# Fitting a nanobody to a TFIIB-type zinc ribbon protein

This site posed a problem of mixed chemistry. On the target, a TFIIB-type zinc ribbon-containing protein, a cysteine-bearing loop lay beside a strand where hydrophobic and charged residues were interspersed. A binder had to cover the nonpolar surface while finding partners for any polar groups it shielded from water.

The structures here were computed, and every effect on binding came from a calculated assessment of the interface rather than a measurement.

Target sequence: MGNKKSGDDGELEVCKLVDCPNCGKELMLLPPNYPLYDIQCTGCSFRAQVKTNNSKPKTVVFGAGWQIMDKVLKSGFMVPSLFLNFKWEEKGVEKQEIRFYPFVPKKNLHKYKLSETARRANYWMFRYIGMDTLPYFEVYKK

Starting nanobody: DVQLQESGGGLVQAGGSLRLSCAASGSDARINNMGWWRQAPGKEREFVARIWFLDKTDLADSVKGRFTISIDSAENTLALQMNRLKPEDTAVYYCFAKLGREYWGQGTQVTVSS

Residues were numbered sequentially along each chain, not by an antibody scheme. Each round was built on and compared with the best design so far, called the reference.

## The edges of the interface

Round 1 changed binder arginine 50 to lysine and leucine 99 to methionine, and the modelled interaction got much weaker. Arg50 in CDR2 had only grazed target Cys23 and Gly24, while Leu99 in CDR3 had rested against target Tyr140. Although the edits preserved charge and hydrophobic character, the variant could not be placed reliably, and neither edit could be singled out. Both were dropped.

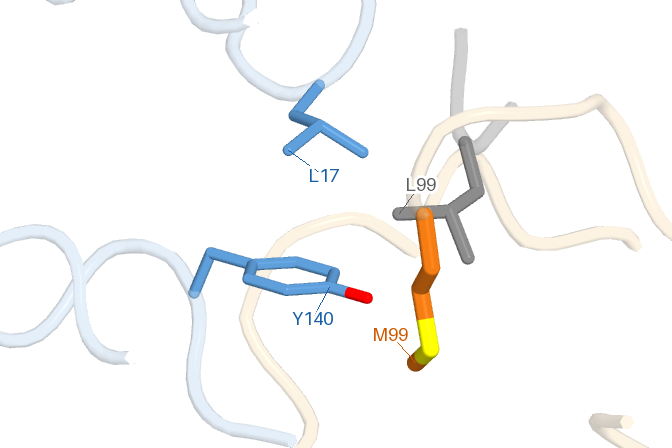
Binder leucine 99 to methionine near target Leu17 and Tyr140, with the old side chain gray, the new one orange and target residues blue. Dashes in these pictures mark polar contacts in a single prediction; the description keeps to bonds found in a majority of the models.

In round 2, aspartate 28 to asparagine in the binder's CDR1 was predicted to weaken binding. Asp28 had lain at the fringe of target Lys141 and Lys142, and the neutral amide left the binding geometry uncertain. A lost attraction to those lysines was a possible cause, though such light contacts offered little evidence. The starting design remained the reference.

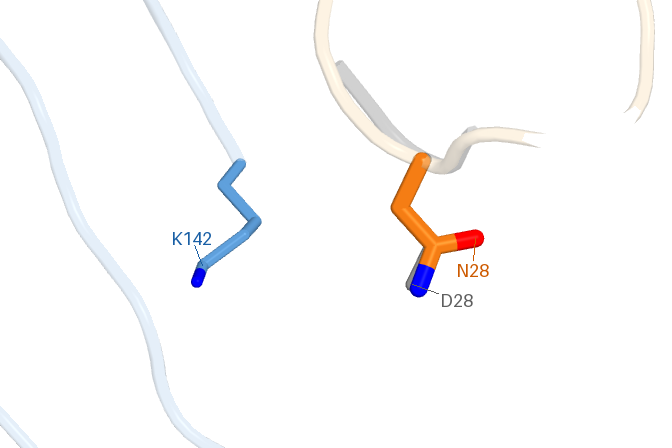
Binder aspartate 28 to asparagine beside target Lys142.

## CDR2 and the cysteine loop

Round 3, binder tryptophan 52 to phenylalanine, was predicted to strengthen binding. The smaller ring covered the same target residues as the indole, Pro21 through Gly24, but the nanobody shifted. Binder Ala29 moved from target Tyr140 to Tyr136, and the backbone of binder Gly26 gained a hydrogen bond to target Lys141. Binder Arg30 gave up its salt bridge to target Glu138 and its backbone bond to Lys141, settling against Phe137.

The smaller ring may have let the whole binder seat better. Phe52 was carried forward.

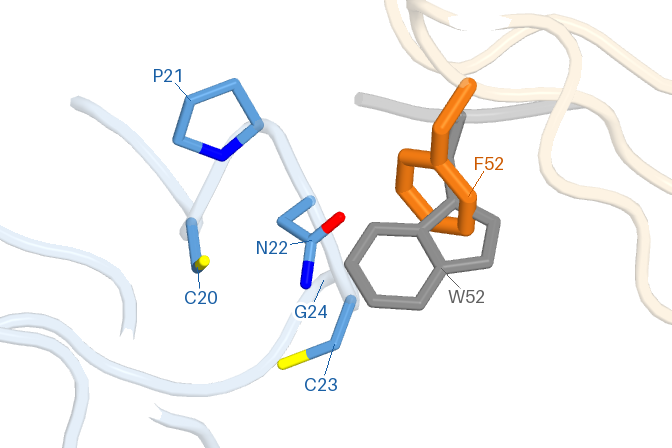
Binder tryptophan 52 to phenylalanine against target Cys20 through Gly24, with the old binder laid onto the new pose.

Round 4 changed binder lysine 56 to arginine and left predicted binding essentially unchanged. Lys56 had leaned on target Asn22, and arginine reached Cys23 as well. Either long, positive side chain seemed acceptable here, with no evident reward for the extra reach. The reference kept lysine.

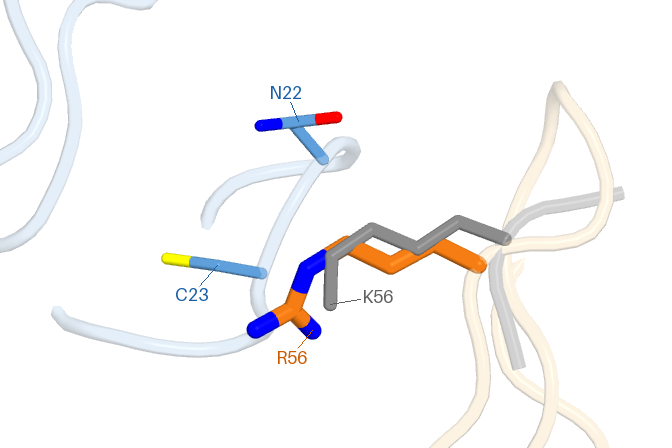
Binder lysine 56 to arginine beside target Asn22 and Cys23.

Round 5 combined binder aspartate 28 to serine with phenylalanine 52 to tryptophan, and predicted binding weakened sharply. Asp28 had skimmed target Tyr136 and Glu138, and Phe52 had covered the cysteine loop. No dependable complex emerged. Restoring the bulky indole plausibly undid the fit found in round 3, but the serine could also have contributed. Neither was kept.

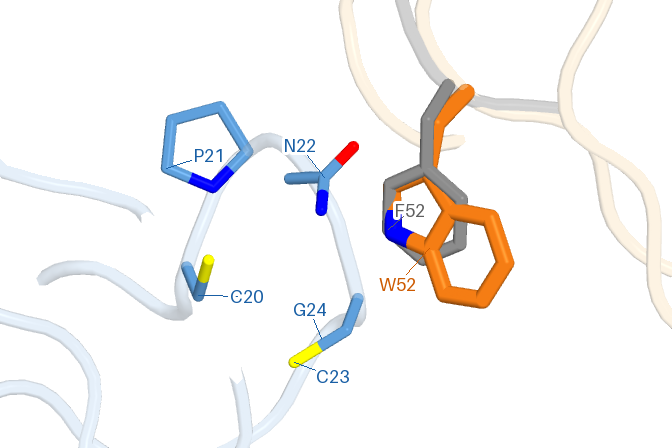
Binder phenylalanine 52 to tryptophan at target Cys20 through Gly24.

## CDR1 and CDR3 along the strand and loop

In round 6, binder arginine 30 to leucine and lysine 98 to asparagine made the modelled interaction far weaker. Arg30 had lain against target Phe137 and paired its backbone with that of Glu138, while binder Lys98 had formed a salt bridge to target Asp19. Asparagine could not supply that charge, and leucine offered less reach than arginine. Either loss might have mattered, but the model was too uncertain to show new contacts. The reference stood.

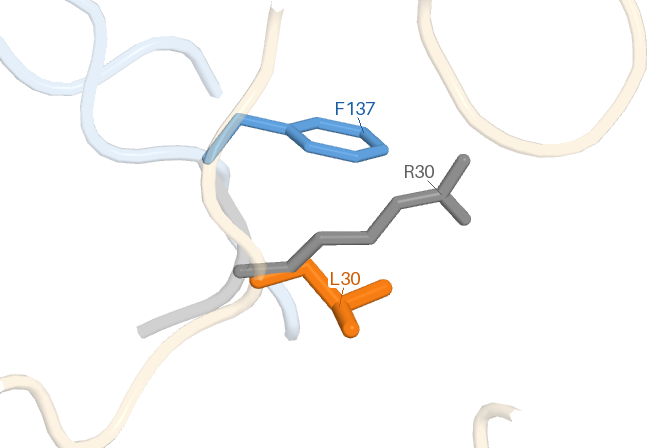
Binder arginine 30 to leucine next to target Phe137.

Round 7 changed binder alanine 29 to aspartate and asparagine 32 to serine, which was predicted to weaken binding greatly. Ala29 had sat against target Tyr136. Binder Asn32 had spanned both halves of the site, touching target Pro21 and Phe137 and hydrogen bonding to the backbones of Pro21 and Glu138. Serine may have been too short for that role, or the new carboxylate unwelcome beside an aromatic ring. The variant had no trustworthy placement and was set aside.

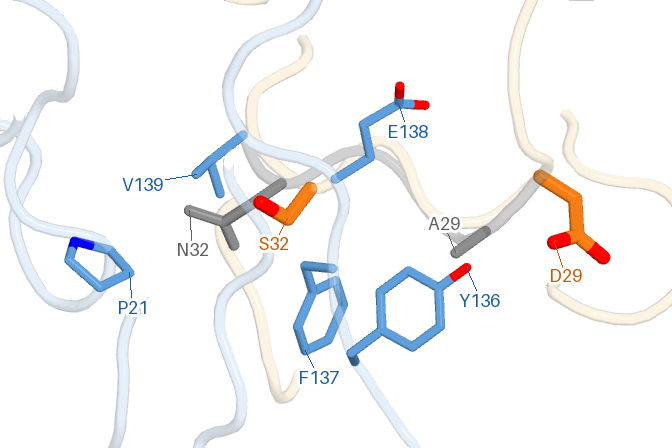
Binder asparagine 32 to serine and alanine 29 to aspartate, with target Pro21 and Tyr136 through Val139.

With binder glycine 26 to asparagine and lysine 56 to aspartate in round 8, the modelled interaction became much weaker. The Gly26 backbone had bonded to target Lys141, and binder Lys56 had contacted target Asn22. Asparagine might have restricted a backbone shape open to glycine, while aspartate shortened the CDR2 side chain and reversed its charge. The poorly defined complex could not separate these explanations, and both edits were discarded.

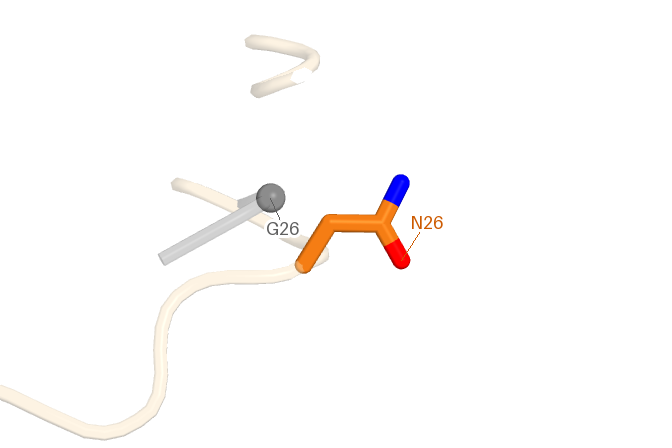
Binder glycine 26 to asparagine, with no target residue close enough to be drawn.

Round 9, binder serine 27 to asparagine and aspartate 28 to glycine, was predicted to weaken binding severely. Ser27 had only brushed target Glu138 and Lys141, and Asp28 target Tyr136 and Glu138, yet the variant found no convincing orientation. These contacts did not explain so large a loss, although glycine may have loosened CDR1. The reference was unchanged.

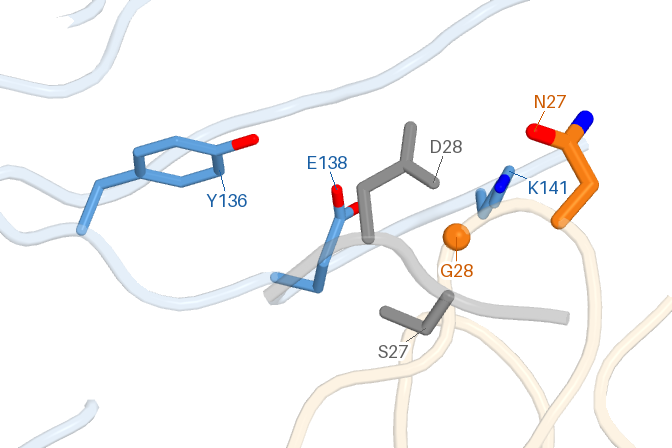
Binder serine 27 to asparagine and aspartate 28 to glycine near target Tyr136, Glu138 and Lys141, with the variant laid onto the earlier design's pose.

Round 10 paired binder lysine 56 to arginine with leucine 99 to lysine, and the modelled interaction got far weaker. Leu99 had nestled against target Glu138, Val139 and Tyr140, and the new contacts could not be established. Because Arg56 alone had been neutral on this same reference, Lys99 was the likelier cause. Despite the nearby glutamate, the patch apparently preferred a branched hydrocarbon to a charged amine. The pair was dropped.

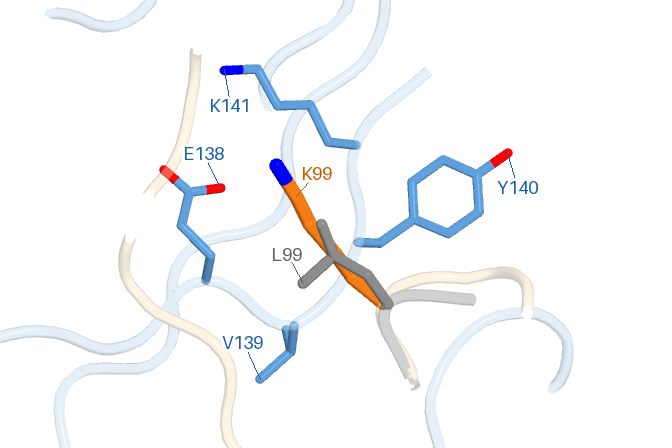
Binder leucine 99 to lysine near target Glu138 through Lys141, with the variant laid onto the earlier design's pose.

## The flanks of CDR1 and CDR2

In round 11, binder aspartate 28 to threonine and aspartate 58 to glutamate made the modelled interaction stronger. Where Asp28 had scarcely engaged target Glu138, Thr28 hydrogen bonded to it through both side chain and backbone. Binder Glu58 just reached target Cys23, whereas Asp58 had lacked a steady partner.

Replacing a negative charge beside a glutamate with a hydroxyl donor was an appealing explanation, but neither edit was tested alone. Both entered the reference.

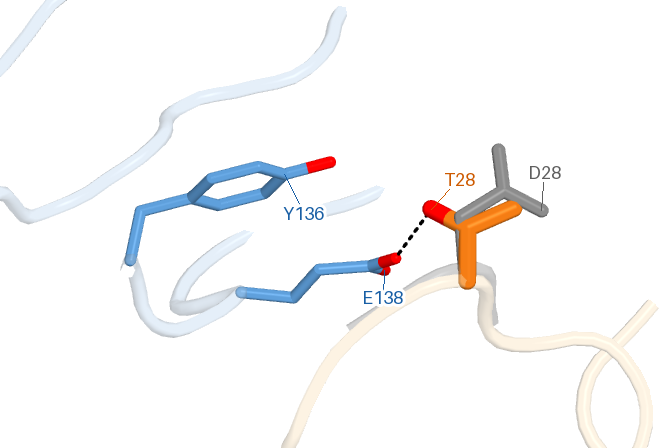
Binder aspartate 28 to threonine beside target Tyr136 and Glu138.

Round 12 changed binder threonine 28 to aspartate and phenylalanine 52 to tryptophan, and predicted binding fell steeply. The edits removed the hydroxyl that had bonded to target Glu138 and enlarged the ring over target Pro21 through Gly24, leaving the docking unresolved. This agreed with rounds 3 and 11 without showing which reversal cost more. Thr28 and Phe52 stayed.

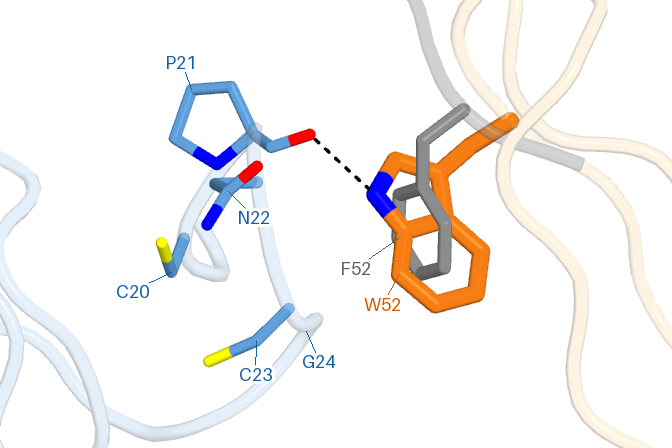
Binder phenylalanine 52 to tryptophan over the target loop from Cys20 to Gly24.

## The surface around target Pro21 and Phe137

Round 13, binder alanine 29 to glycine and phenylalanine 53 to methionine, was predicted to strengthen binding. In CDR2, Met53 kept the ring's contacts with target Pro21, Phe100, Pro102 and Phe137 but let go of Asn22. Gly29 retained only glancing contact where alanine had pressed on target Tyr136 and made a backbone bond to Glu138.

Elsewhere, binder Thr28 now touched and hydrogen bonded to target Glu97, and its backbone bonded to Tyr136. Backbone pairings were lost between binder Asn32 and target Glu138, and between binder Leu99 and target Lys141. Glycine may have freed CDR1 to reposition Thr28, while flexible methionine may have followed the nonpolar surface more closely. The edits were carried forward together.

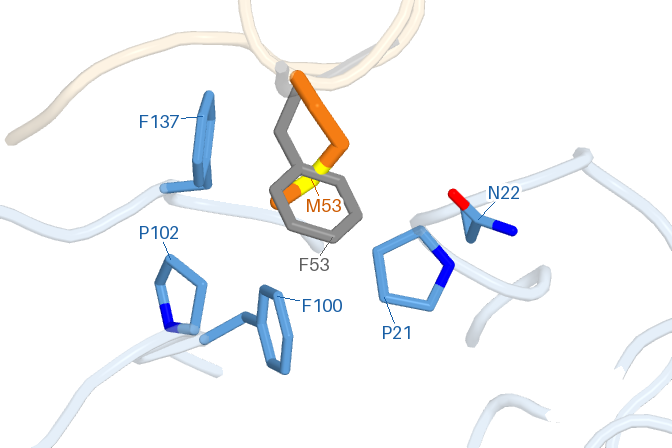
Binder phenylalanine 53 to methionine among target Pro21, Asn22, Phe100, Pro102 and Phe137.

Round 14 changed binder glycine 29 to lysine and methionine 53 to phenylalanine, and the modelled interaction got much weaker. Lys29 lay against target Tyr136, and Phe53 regained target Asn22. However, binder Thr28 lost its hold on target Glu97 and its backbone bond to Tyr136. This mirror of round 13 suggested that the placement of Thr28 mattered more than added contact at the edited positions. The reference kept Gly29 and Met53.

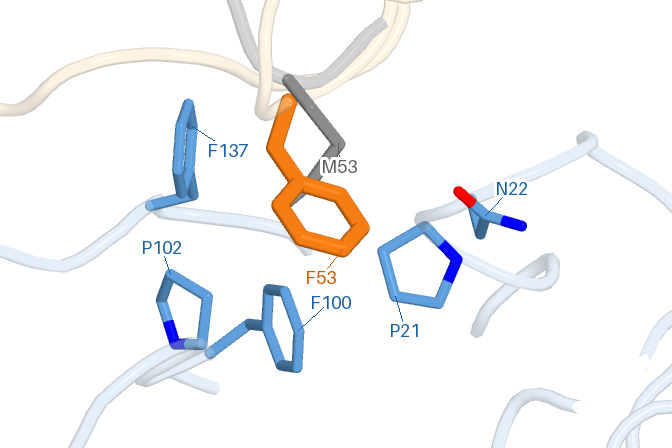
Binder methionine 53 to phenylalanine among target Pro21, Asn22, Phe100, Pro102 and Phe137.

In round 15, binder asparagine 32 to arginine was predicted to weaken binding greatly. Arginine still met target Phe137 but lost asparagine's packing and hydrogen bond at Pro21. Binder Thr28 also parted from target Glu97, and binder Met53 from target Pro102. New backbone bonds, from binder Gly29 to target Glu138 and from binder Met53 to target Pro21, evidently did not compensate. The long side chain probably crowded the junction of loop and strand, and it was not kept.

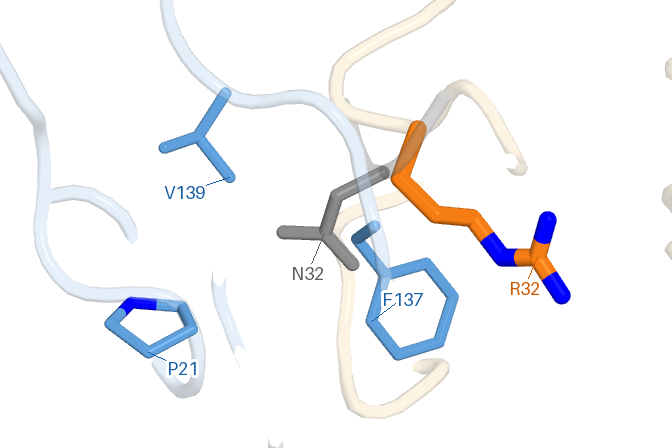
Binder asparagine 32 to arginine near target Pro21, Phe137 and Val139.

Round 16 combined binder asparagine 32 to methionine with leucine 99 to lysine, and the modelled interaction became far weaker. Methionine could not donate asparagine's hydrogen bond to target Pro21, and lysine again replaced the leucine that had covered target Glu138 through Tyr140. No reliable arrangement was found. Earlier rounds had cast suspicion on changes at both positions, so neither edit took the blame alone. The reference stood.

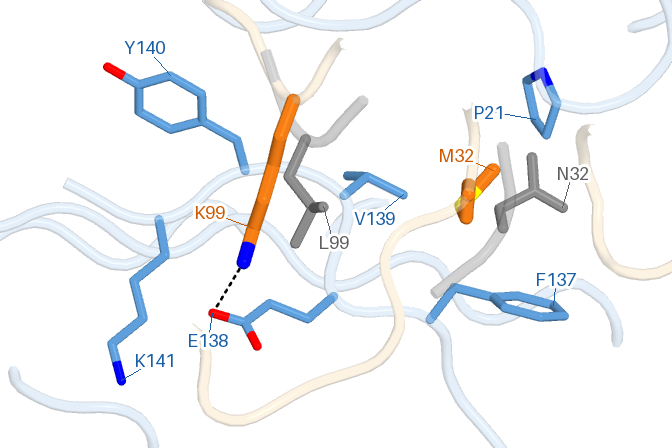
Binder asparagine 32 to methionine and leucine 99 to lysine, with target Pro21 and Phe137 through Lys141.

## The whole interface

The best design came from round 13 and differed from the start by Thr28, Gly29, Phe52, Met53 and Glu58. It was predicted to bind far more strongly than the starting nanobody, with moderate confidence in the modelled interface.

Final nanobody: DVQLQESGGGLVQAGGSLRLSCAASGSTGRINNMGWWRQAPGKEREFVARIFMLDKTELADSVKGRFTISIDSAENTLALQMNRLKPEDTAVYYCFAKLGREYWGQGTQVTVSS

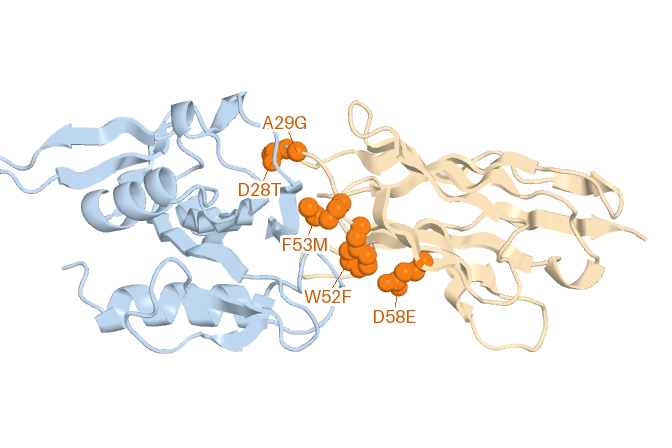
The final complex, with the target pale blue, the binder pale orange and the side chains that differ from the start as orange spheres.

Along the target strand, the predictions favored a CDR1 rich in hydrogen bonds. Binder Thr28 offered a small hydroxyl side chain to target Glu97, Tyr136 and Glu138, with flexible Gly29 beside it and further bonds from Ser27 and the backbones of Gly26 and Arg30. The short amide of binder Asn32 linked target Pro21 and Phe137.

On the nonpolar surfaces, they favored moderately sized hydrophobic binder residues: Phe52 on the cysteine loop, Met53 (tested only with Gly29) among the target's prolines and phenylalanines, and Leu99 against target Val139 and Tyr140. Positive charge was accommodated at binder Lys98, opposite target Asp19, and at binder position 56 as either lysine or arginine.

The predictions argued most directly against tryptophan at binder position 52, arginine at 32 and, by inference, lysine at 99. They also counselled care with lightly touching CDR1 residues, since sparse contact did not make a position safe to edit.